Designing a minibinder for an acidic helix of RaiA

The binder covers one side of a helix, and the loop that follows it, on the ribosome-associated translation inhibitor RaiA from the Parcubacteria group. This surface is rich in glutamate and aspartate, with a few nonpolar residues among them.

Target sequence (possibly one domain of the protein): MRLGNIKATNIELTPAIREYVEEKLAYLDELLPSDPSIMADVEVGKTTHHHQKGDVMRCEVNLQVPGALLRVEKTEKDLYKAIDKVKDHLARQIKDWRGRQIGKHRGPRPGKE

Starting binder: EGFNAALRRARKEVERAMKAGRSQEETMEILARGVEAARRAEVSPQEEEKLARFQRVMLRRIGRHYEELREALEERNQ

Folding the sequences together gives this model.
């Protein structure tokens, strides 16, 4: 996949955070076809939501794939845990997306009206 | 796909080497062979980008693994 941007909101984007995100994207790369249209945009940071103390660290990934936008957002007490959960759920969405691509052989036949 | 399968194989071999207690030098050689095997077919620009990320990530994981092992041994000796 291509990496668009890593945005940081209300935190500093440290080398450690960049490297951890890259490690999770490399895992997802093994699940994806080598299609030039596939691109990920990542946002990490501190939310201002006042729901519960400690769950203020947020990660969001928007992964553009052929025919779909796969989006996952997680909030946790620890940023690295939020990134982990995003990776796990996005891996599931990728597998579901690939399953739908395979299932396309049951779609409309050429020349059907 | 064959390229993704080569990456998965390389990663699993590196992880197996680290778990088996092979030296850092041996583990680095395993990675180098896996990267070479993935590159032997003509690779597209997208596959080169995947391979570059894969290699950077695996080098960092290897370095981290052996640093943690060294630190654990130092703690045991204190």
């Amino acid at each position: 996949m291509r990496l668009g941007n890593i945005k940081a909101t209300n935190i500093e984007l440290t080398p450690a955070i960049r490297e951890y995100v890259e490690e999770k994207l490399a895992y997802l790369d093994e699940l994806l076809p080598s299609d030039p249209s596939i691109m990920a945009d990542v946002e990490v940071g501190k939310t201002t939501h006042h729901h519960q103390k400690g769950d203020v660290m947020r990660c969001e990934v928007n992964l553009q794939v052929p025919g779909a936008l796969l989006r996952v957002e997680k909030t946790e007490k620890d940023l690295y845990k939020a990134i982990d959960k995003v990776k796990d759920h996005l891996a599931r969405q990728i597998k579901d997306w690939r399953g739908r691509q395979i299932g396309k052989h049951r779609g409309p036949r050429p020349g059907k009206e | 796909e064959g390229f993704n399968a080569a990456l998965r194989r390389a990663r699993k071999e590196v992880e197996r080497a680290m778990k088996a207690g092979r030296s850092q030098e041996e583990t680095m050689e395993i990675l180098a062979r896996g990267v070479e095997a993935a590159r032997r077919a003509e690779v597209s620009p997208q596959e080169e980008e995947k391979l570059a990320r894969f290699q950077r990530v695996m080098l960092r994981r290897i370095g981290r693994h052996y640093e943690e092992l060294r630190e654990a041994l130092e703690e045991r000796n204190q």

The target's helix presents Glu19, Glu22, Glu23, Leu25, Ala26, Tyr27, Asp29 and Glu30, and its loop adds Leu32 through Pro36. The 78-residue binder meets them with its first and third helices. Each variant makes one or more swaps in the template, the best design so far, and is compared with it. All structures here are computed models, so every effect on binding is a prediction.

Variant 1. What do p.Val57Leu and p.Arg60His do together in the binder's third helix? Result: predicted affinity is far lower. In the template, Val57 rests against the target's Glu22, Glu23 and Ala26, while Arg60 lies along Glu19 and forms a salt bridge with Glu22. The variant cannot be placed reliably. Leucine may crowd the site, and histidine is short and mostly uncharged, but their effects cannot be separated.

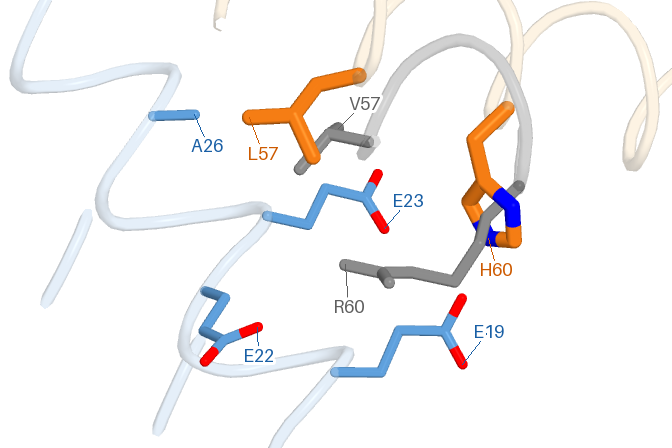
Swaps p.Val57Leu and p.Arg60His by target Glu19, Glu22, Glu23 and Ala26, with old side chains gray, new ones orange and target residues blue. Throughout, dashed lines are the polar contacts of just the one model drawn; a bond that most other predictions lack is treated as absent in the text.

Variant 2. How does the binder fare with p.Leu7Ser in the first helix and p.Arg56Asn in the third? Result: it ranks far lower. Leu7 only grazes the target's Glu30, and Arg56 pairs with Glu22. No dependable complex emerges with the new residues. Losing hydrophobic bulk, positive charge or both could be responsible.

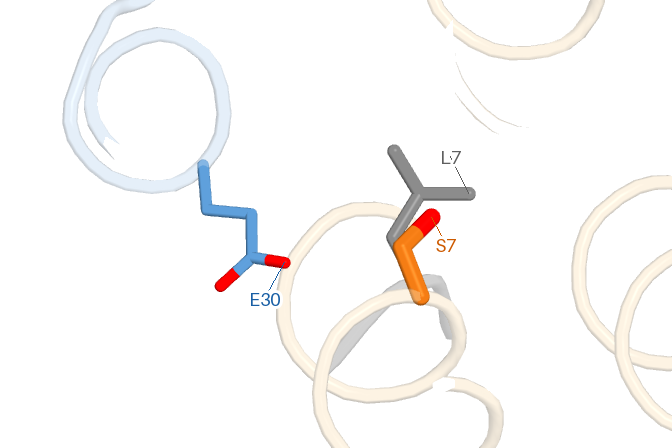
Swap p.Leu7Ser near target Glu30.

Variant 3. What happens with p.Val57Tyr alone? Result: the variant is expected to be a much weaker binder. Valine's fit against the target's Glu22, Glu23 and Ala26 gives way to an uncertain binding arrangement. The likely inference is that the helices approach too closely here to admit an aromatic ring.

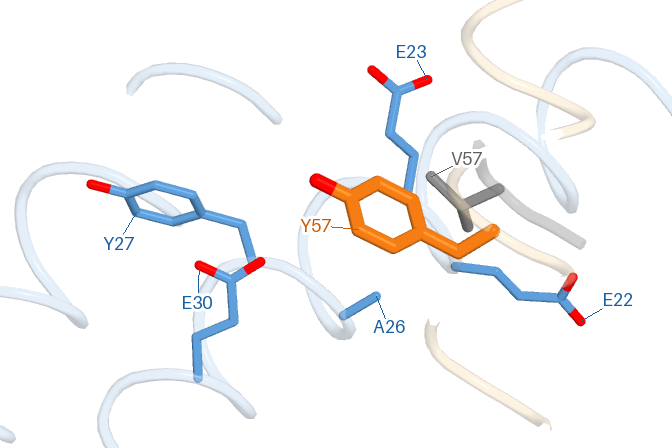
Swap p.Val57Tyr among target Glu22, Glu23, Ala26, Tyr27 and Glu30.

Variant 4. What follows from p.Lys50Glu with p.Arg53Tyr, a turn apart in the third helix? Result: predicted affinity is much lower, and the model settles on no clear placement. Lys50 normally hydrogen-bonds to the target's Ser34 and the backbone of Asp29 and Leu32. Arg53 lies across Glu22, Leu25 and Ala26, pairs with Asp29 and reaches the backbone of Met1. Glutamate cannot donate lysine's hydrogen bonds and may repel Asp29, though the tyrosine could also contribute.

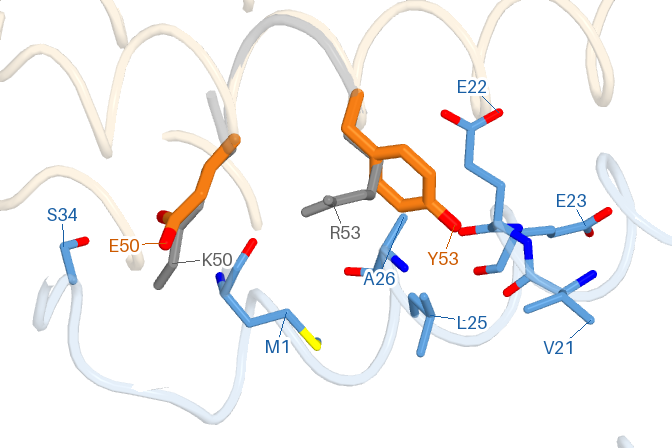
Swaps p.Arg53Tyr and p.Lys50Glu, laid onto the template's pose, near target Met1, Glu22, Leu25, Ala26 and Ser34.

Variant 5. How do p.Arg8His in the first helix and p.Arg60Tyr in the third compare with the template? Result: the pair ranks far lower. His8 still hydrogen-bonds to the target's Glu30, although no longer through that residue's backbone. Tyr60 keeps the contact with Glu19 but loses the salt bridge to Glu22, which now pairs with the binder's Arg53. Removing two positive charges opposite an acidic surface plausibly explains the drop.

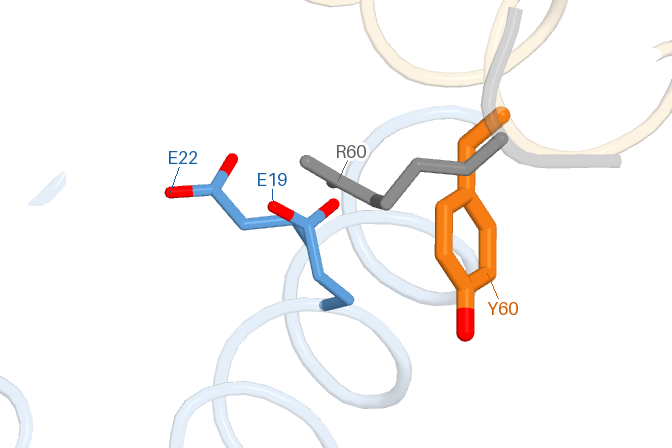
Swap p.Arg60Tyr beside target Glu19 and Glu22.

Variant 6. What is the effect of p.Glu49Pro plus p.Val57Thr, both in the third helix? Result: a much weaker binder is expected, with no trustworthy docking. Glu49 had touched the target's Arg2, and Val57 the patch around Ala26. Proline can disrupt a helix, while threonine puts a hydroxyl where a methyl group sat. Either could be costly.

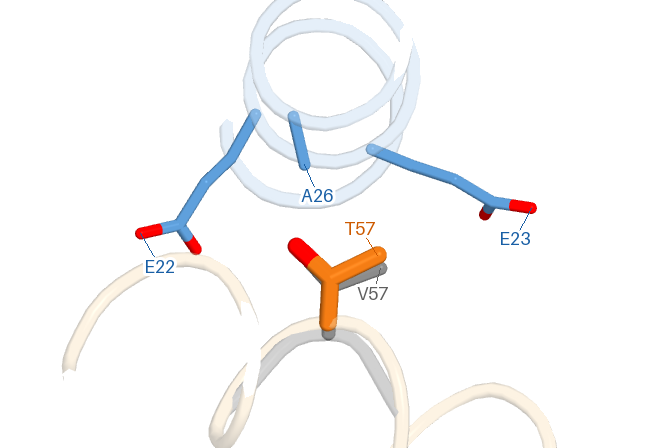
Swap p.Val57Thr, laid onto the template's pose, by target Glu22, Glu23 and Ala26.

Variant 7. Where do p.Arg53Phe and p.Arg56His, on successive turns of the third helix, leave the design? Result: predicted affinity is higher, and this becomes the template. Phe53 lies against the target's Glu22 and Ala26, giving up arginine's links to Met1 and Asp29. His56 only brushes Glu22, without a salt bridge. Meanwhile, the binder's Lys50 gains a salt bridge to Asp29 and its Arg11 reaches Tyr27, though a few other contacts fade. A ring may cover the nonpolar patch at Ala26 better than arginine does, but the gain belongs to the two swaps jointly.

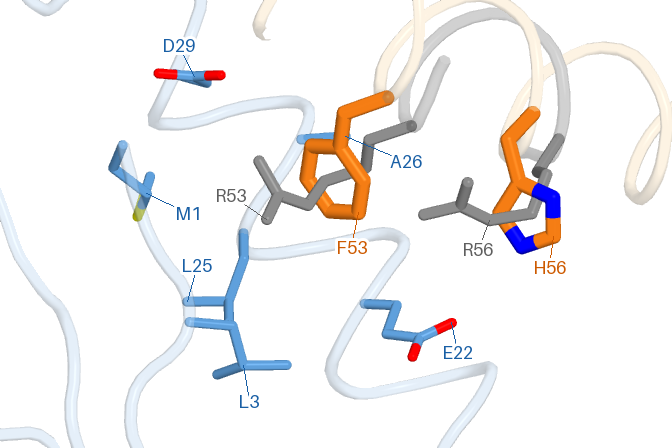
Swaps p.Arg53Phe and p.Arg56His near target Met1, Glu22, Leu25, Ala26 and Asp29.

Variant 8. What does p.Lys50Val do in the third helix? Result: the variant ranks far lower. Lys50 ties together the end of the target's helix and its loop, bonding to Asp29, Leu32 and Ser34. With valine, the binder has no well-defined position. Both this swap and the earlier glutamate remove a long side chain with a positive tip, which suggests that the site depends on one.

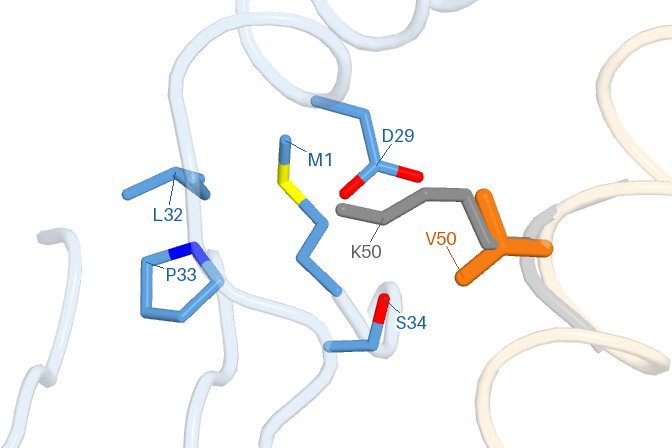
Swap p.Lys50Val, laid onto the template's pose, near target Asp29, Leu32, Pro33 and Ser34.

Variant 9. What about p.Val57Ala, which shortens the side chain? Result: predicted affinity is lower. Valine's firm contacts with the target's Glu23 and Ala26 become glancing ones. The binder's Phe53 now reaches Asp29, and its Arg8 and Phe54 engage Glu30, but these gains do not compensate. Alanine probably leaves the space underfilled.

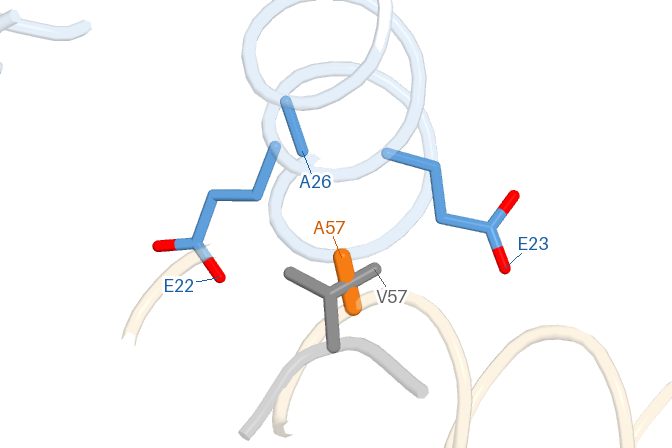
Swap p.Val57Ala opposite target Glu22, Glu23 and Ala26.

Variant 10. How does p.Phe3Asp, near the start of the first helix, turn out? Result: the variant is expected to be a far weaker binder, and its placement is unresolved. Phe3 only skims the target's Ser34, so lost contact explains little. The ring may support the binder's own fold, or the added negative charge may be unwelcome near this acidic surface.

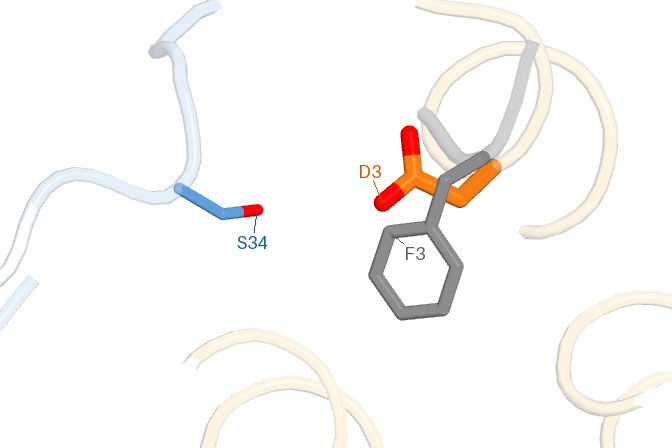
Swap p.Phe3Asp, laid onto the template's pose, near target Ser34.

Variant 11. What comes of p.Arg8Tyr in the first helix with p.Arg61Gln in the third? Result: the combination ranks much lower and yields no convincing complex. In this template, Arg8 is at the fringe of the target's Glu30, and Arg61 leans on Glu23. Weaker attraction to these glutamates is a reasonable guess, though neither swap is isolated.

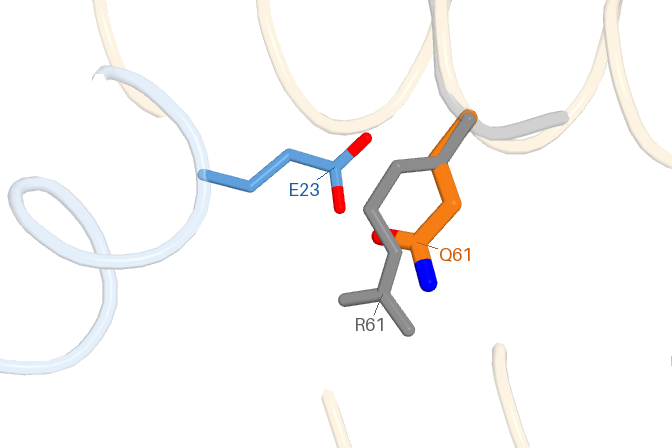
Swap p.Arg61Gln, laid onto the template's pose, by target Glu23.

Variant 12. What does p.Phe53Ser do in the third helix? Result: predicted affinity is far lower. Phenylalanine covers the target's Ala26 and part of Glu22, whereas serine makes no lasting contact with the target. This single swap supports the idea that position 53 needs enough bulk to span the gap.

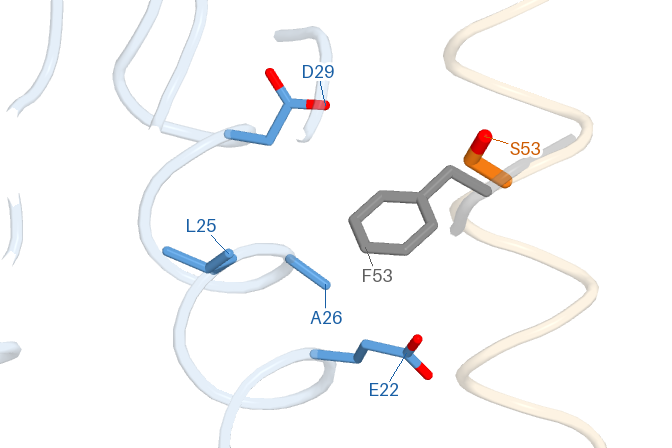
Swap p.Phe53Ser opposite target Glu22, Leu25, Ala26 and Asp29.

Variant 13. How does the template respond to p.Val57His? Result: a much weaker binder is expected. Valine sits against the target's Glu23 and Ala26, but histidine leaves the model unsure how the proteins meet. As with tyrosine, a ring with a polar group seems ill suited to this tight spot.

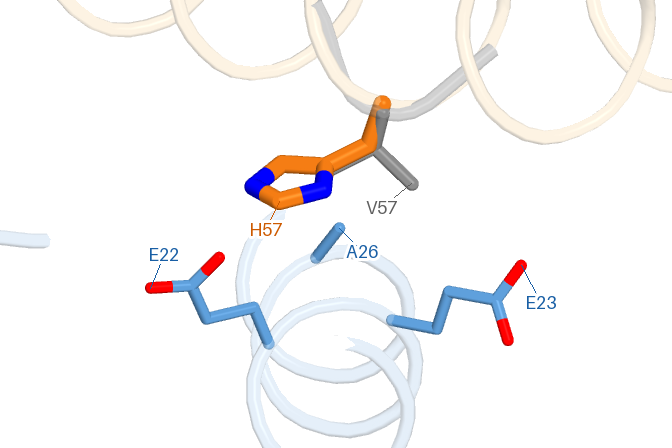
Swap p.Val57His by target Glu22, Glu23 and Ala26.

Variant 14. What is the outcome of p.Leu7Asn in the first helix? Result: it ranks far lower. Both side chains make only faint contact with the target's Glu30. Elsewhere, the binder's Val57 gains contact with Glu22 and its Lys50 loses the hydrogen bond to Ser34. These small changes hardly explain so large a drop. Leucine may help hold the binder's helices together, which would also fit the serine in variant 2.

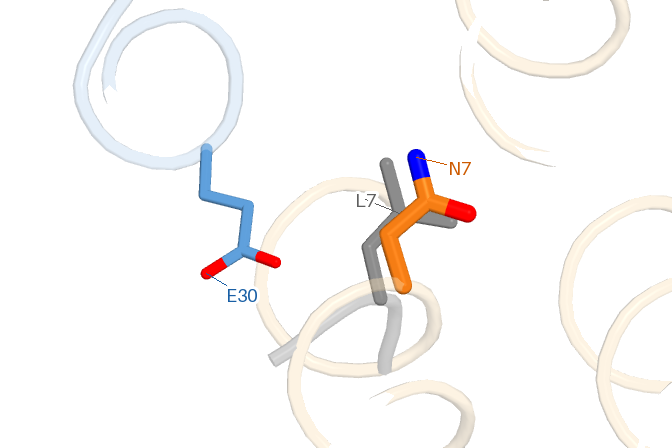
Swap p.Leu7Asn near target Glu30.

Variant 15. What does p.Phe54Trp do in the third helix? Result: predicted affinity is higher, and the variant becomes the template. Phe54 just reaches the target's Glu30, whereas Trp54 forms a hydrogen bond with it. The binder's Val57 also regains contact with Glu22. Tryptophan keeps an aromatic surface and adds a ring NH that can donate to glutamate, a likely source of the gain.

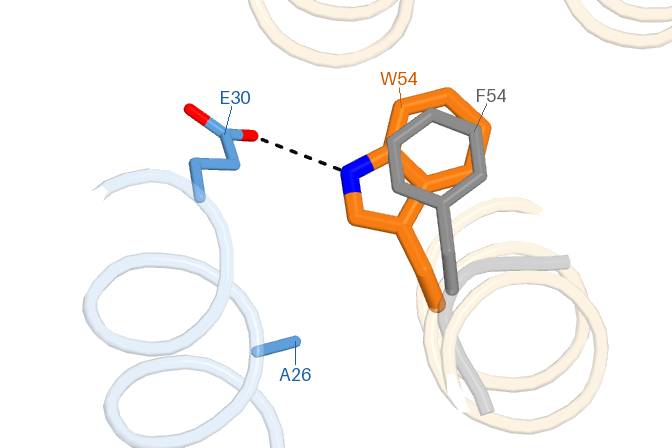
Swap p.Phe54Trp beside target Ala26 and Glu30.

Variant 16. How do p.Val57Ala and p.Arg61Met, a turn apart, fare together? Result: the variant ranks far lower. Val57 had met the target's Glu22, Glu23 and Ala26, and Arg61 had formed a salt bridge with Glu23. Neither replacement holds a contact, and the binder shifts, losing the salt bridges from its Lys50 to Asp29 and its Arg60 to Glu22. Removing packing and charge together appears to unseat the helix.

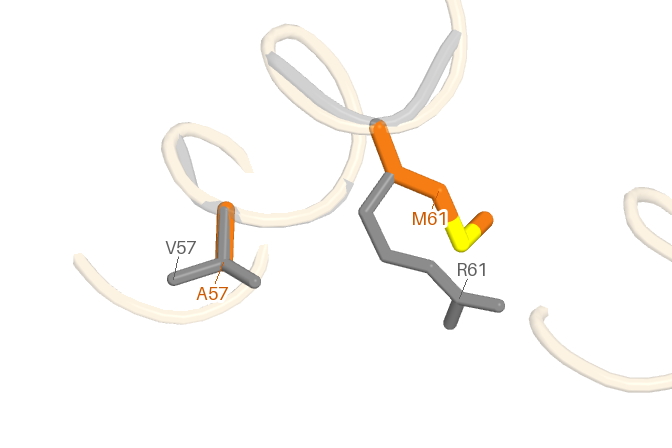
Swaps p.Val57Ala and p.Arg61Met, with the old binder laid onto the new pose.

Variant 17. What happens when p.Ala6Val in the first helix accompanies p.Val57Ala? Result: predicted affinity is much lower. Position 6 makes no consistent target contact with either residue, and Ala57 again only grazes the target's Glu22, Glu23 and Ala26. New contacts, including the binder's Phe53 with Leu25 and its Trp54 with Ala26, do not make up the loss. Val6 may strain the binder's helix, but the template has changed since variant 9, so its share is unclear.

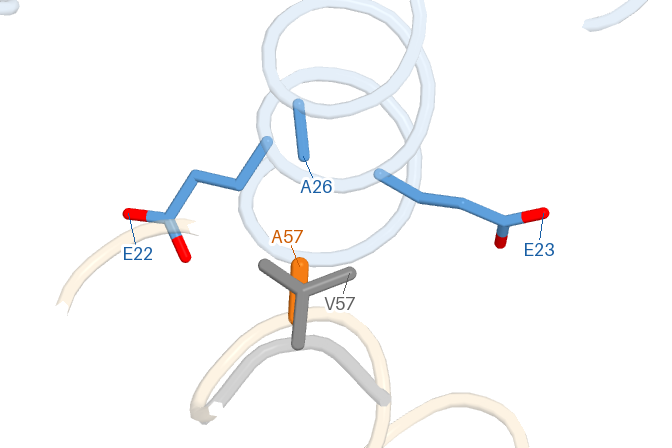
Swap p.Val57Ala facing target Glu22, Glu23 and Ala26.

Variant 18. What does p.Gln46Val do early in the third helix? Result: predicted affinity is about the same, and the template stays. Valine preserves glutamine's contacts with the target's Ser34 and Pro36 and adds Asp35. The binder's Phe53 gains Leu25, while its Arg61 loses the salt bridge to Glu23. This edge of the interface seems not to require glutamine's amide.

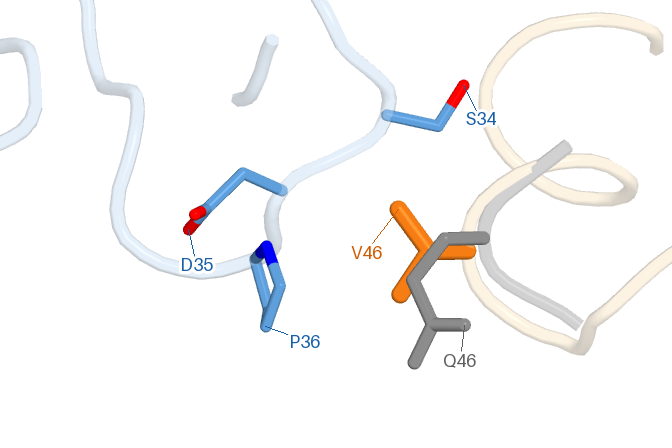
Swap p.Gln46Val against target Ser34, Asp35 and Pro36.

Variant 19. What is the effect of p.Arg39Leu in the second helix? Result: the variant is expected to be a far weaker binder, with no credible bound arrangement. Arg39 has no persistent contact with the target, so the interface contacts offer no explanation. An effect on the binder's fold or overall charge is possible.

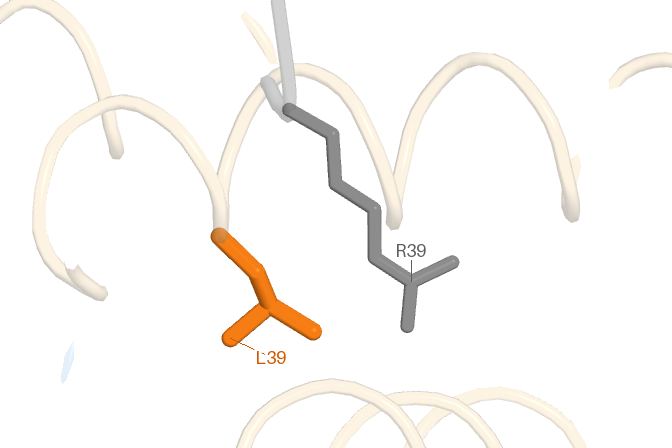
Swap p.Arg39Leu, laid onto the template's pose.

The best design overall is variant 15, which carries p.Arg53Phe, p.Arg56His and p.Phe54Trp. It ranks far higher than the starting binder, and its interface is modeled with confidence.

Final binder: EGFNAALRRARKEVERAMKAGRSQEETMEILARGVEAARRAEVSPQEEEKLAFWQHVMLRRIGRHYEELREALEERNQ

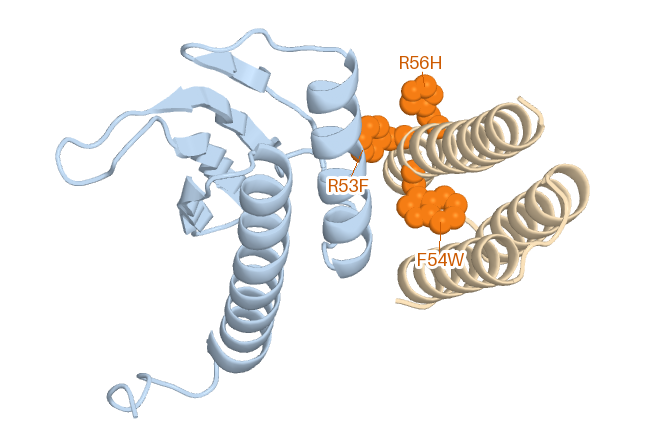
The final complex, with the target pale blue, the binder pale orange and side chains that differ from the start as orange spheres.

For this target, the predictions favor a nonpolar center with positive charges around it, carried mainly by the binder's third helix. Opposite the target's Ala26, they favor a bulky ring such as phenylalanine at position 53 and a compact valine at 57. Beside these, tryptophan at 54 supplies a hydrogen bond to the target's Glu30. Lysine at 50 secures the target's Asp29, Leu32 and Ser34.

The binder's Arg60, Arg61 and Arg64 pair with the target's Glu22, Glu23 and Glu19, respectively, although swaps at 60 and 61 appear only in combinations and 64 is untested. From the first helix, Asn4 bonds to the target's backbone at Glu30 and Leu32, and Arg11 meets Tyr27 and Glu30. Position 46 accepts glutamine or valine, and 56 can do without arginine when Phe53 is present.

The predictions argue against shrinking position 53, putting alanine or a ring at 57, or removing the lysine at 50. They also discourage polar replacements for the binder's Phe3 and Leu7, and leucine in place of its Arg39, even though these residues have little or no contact with the target.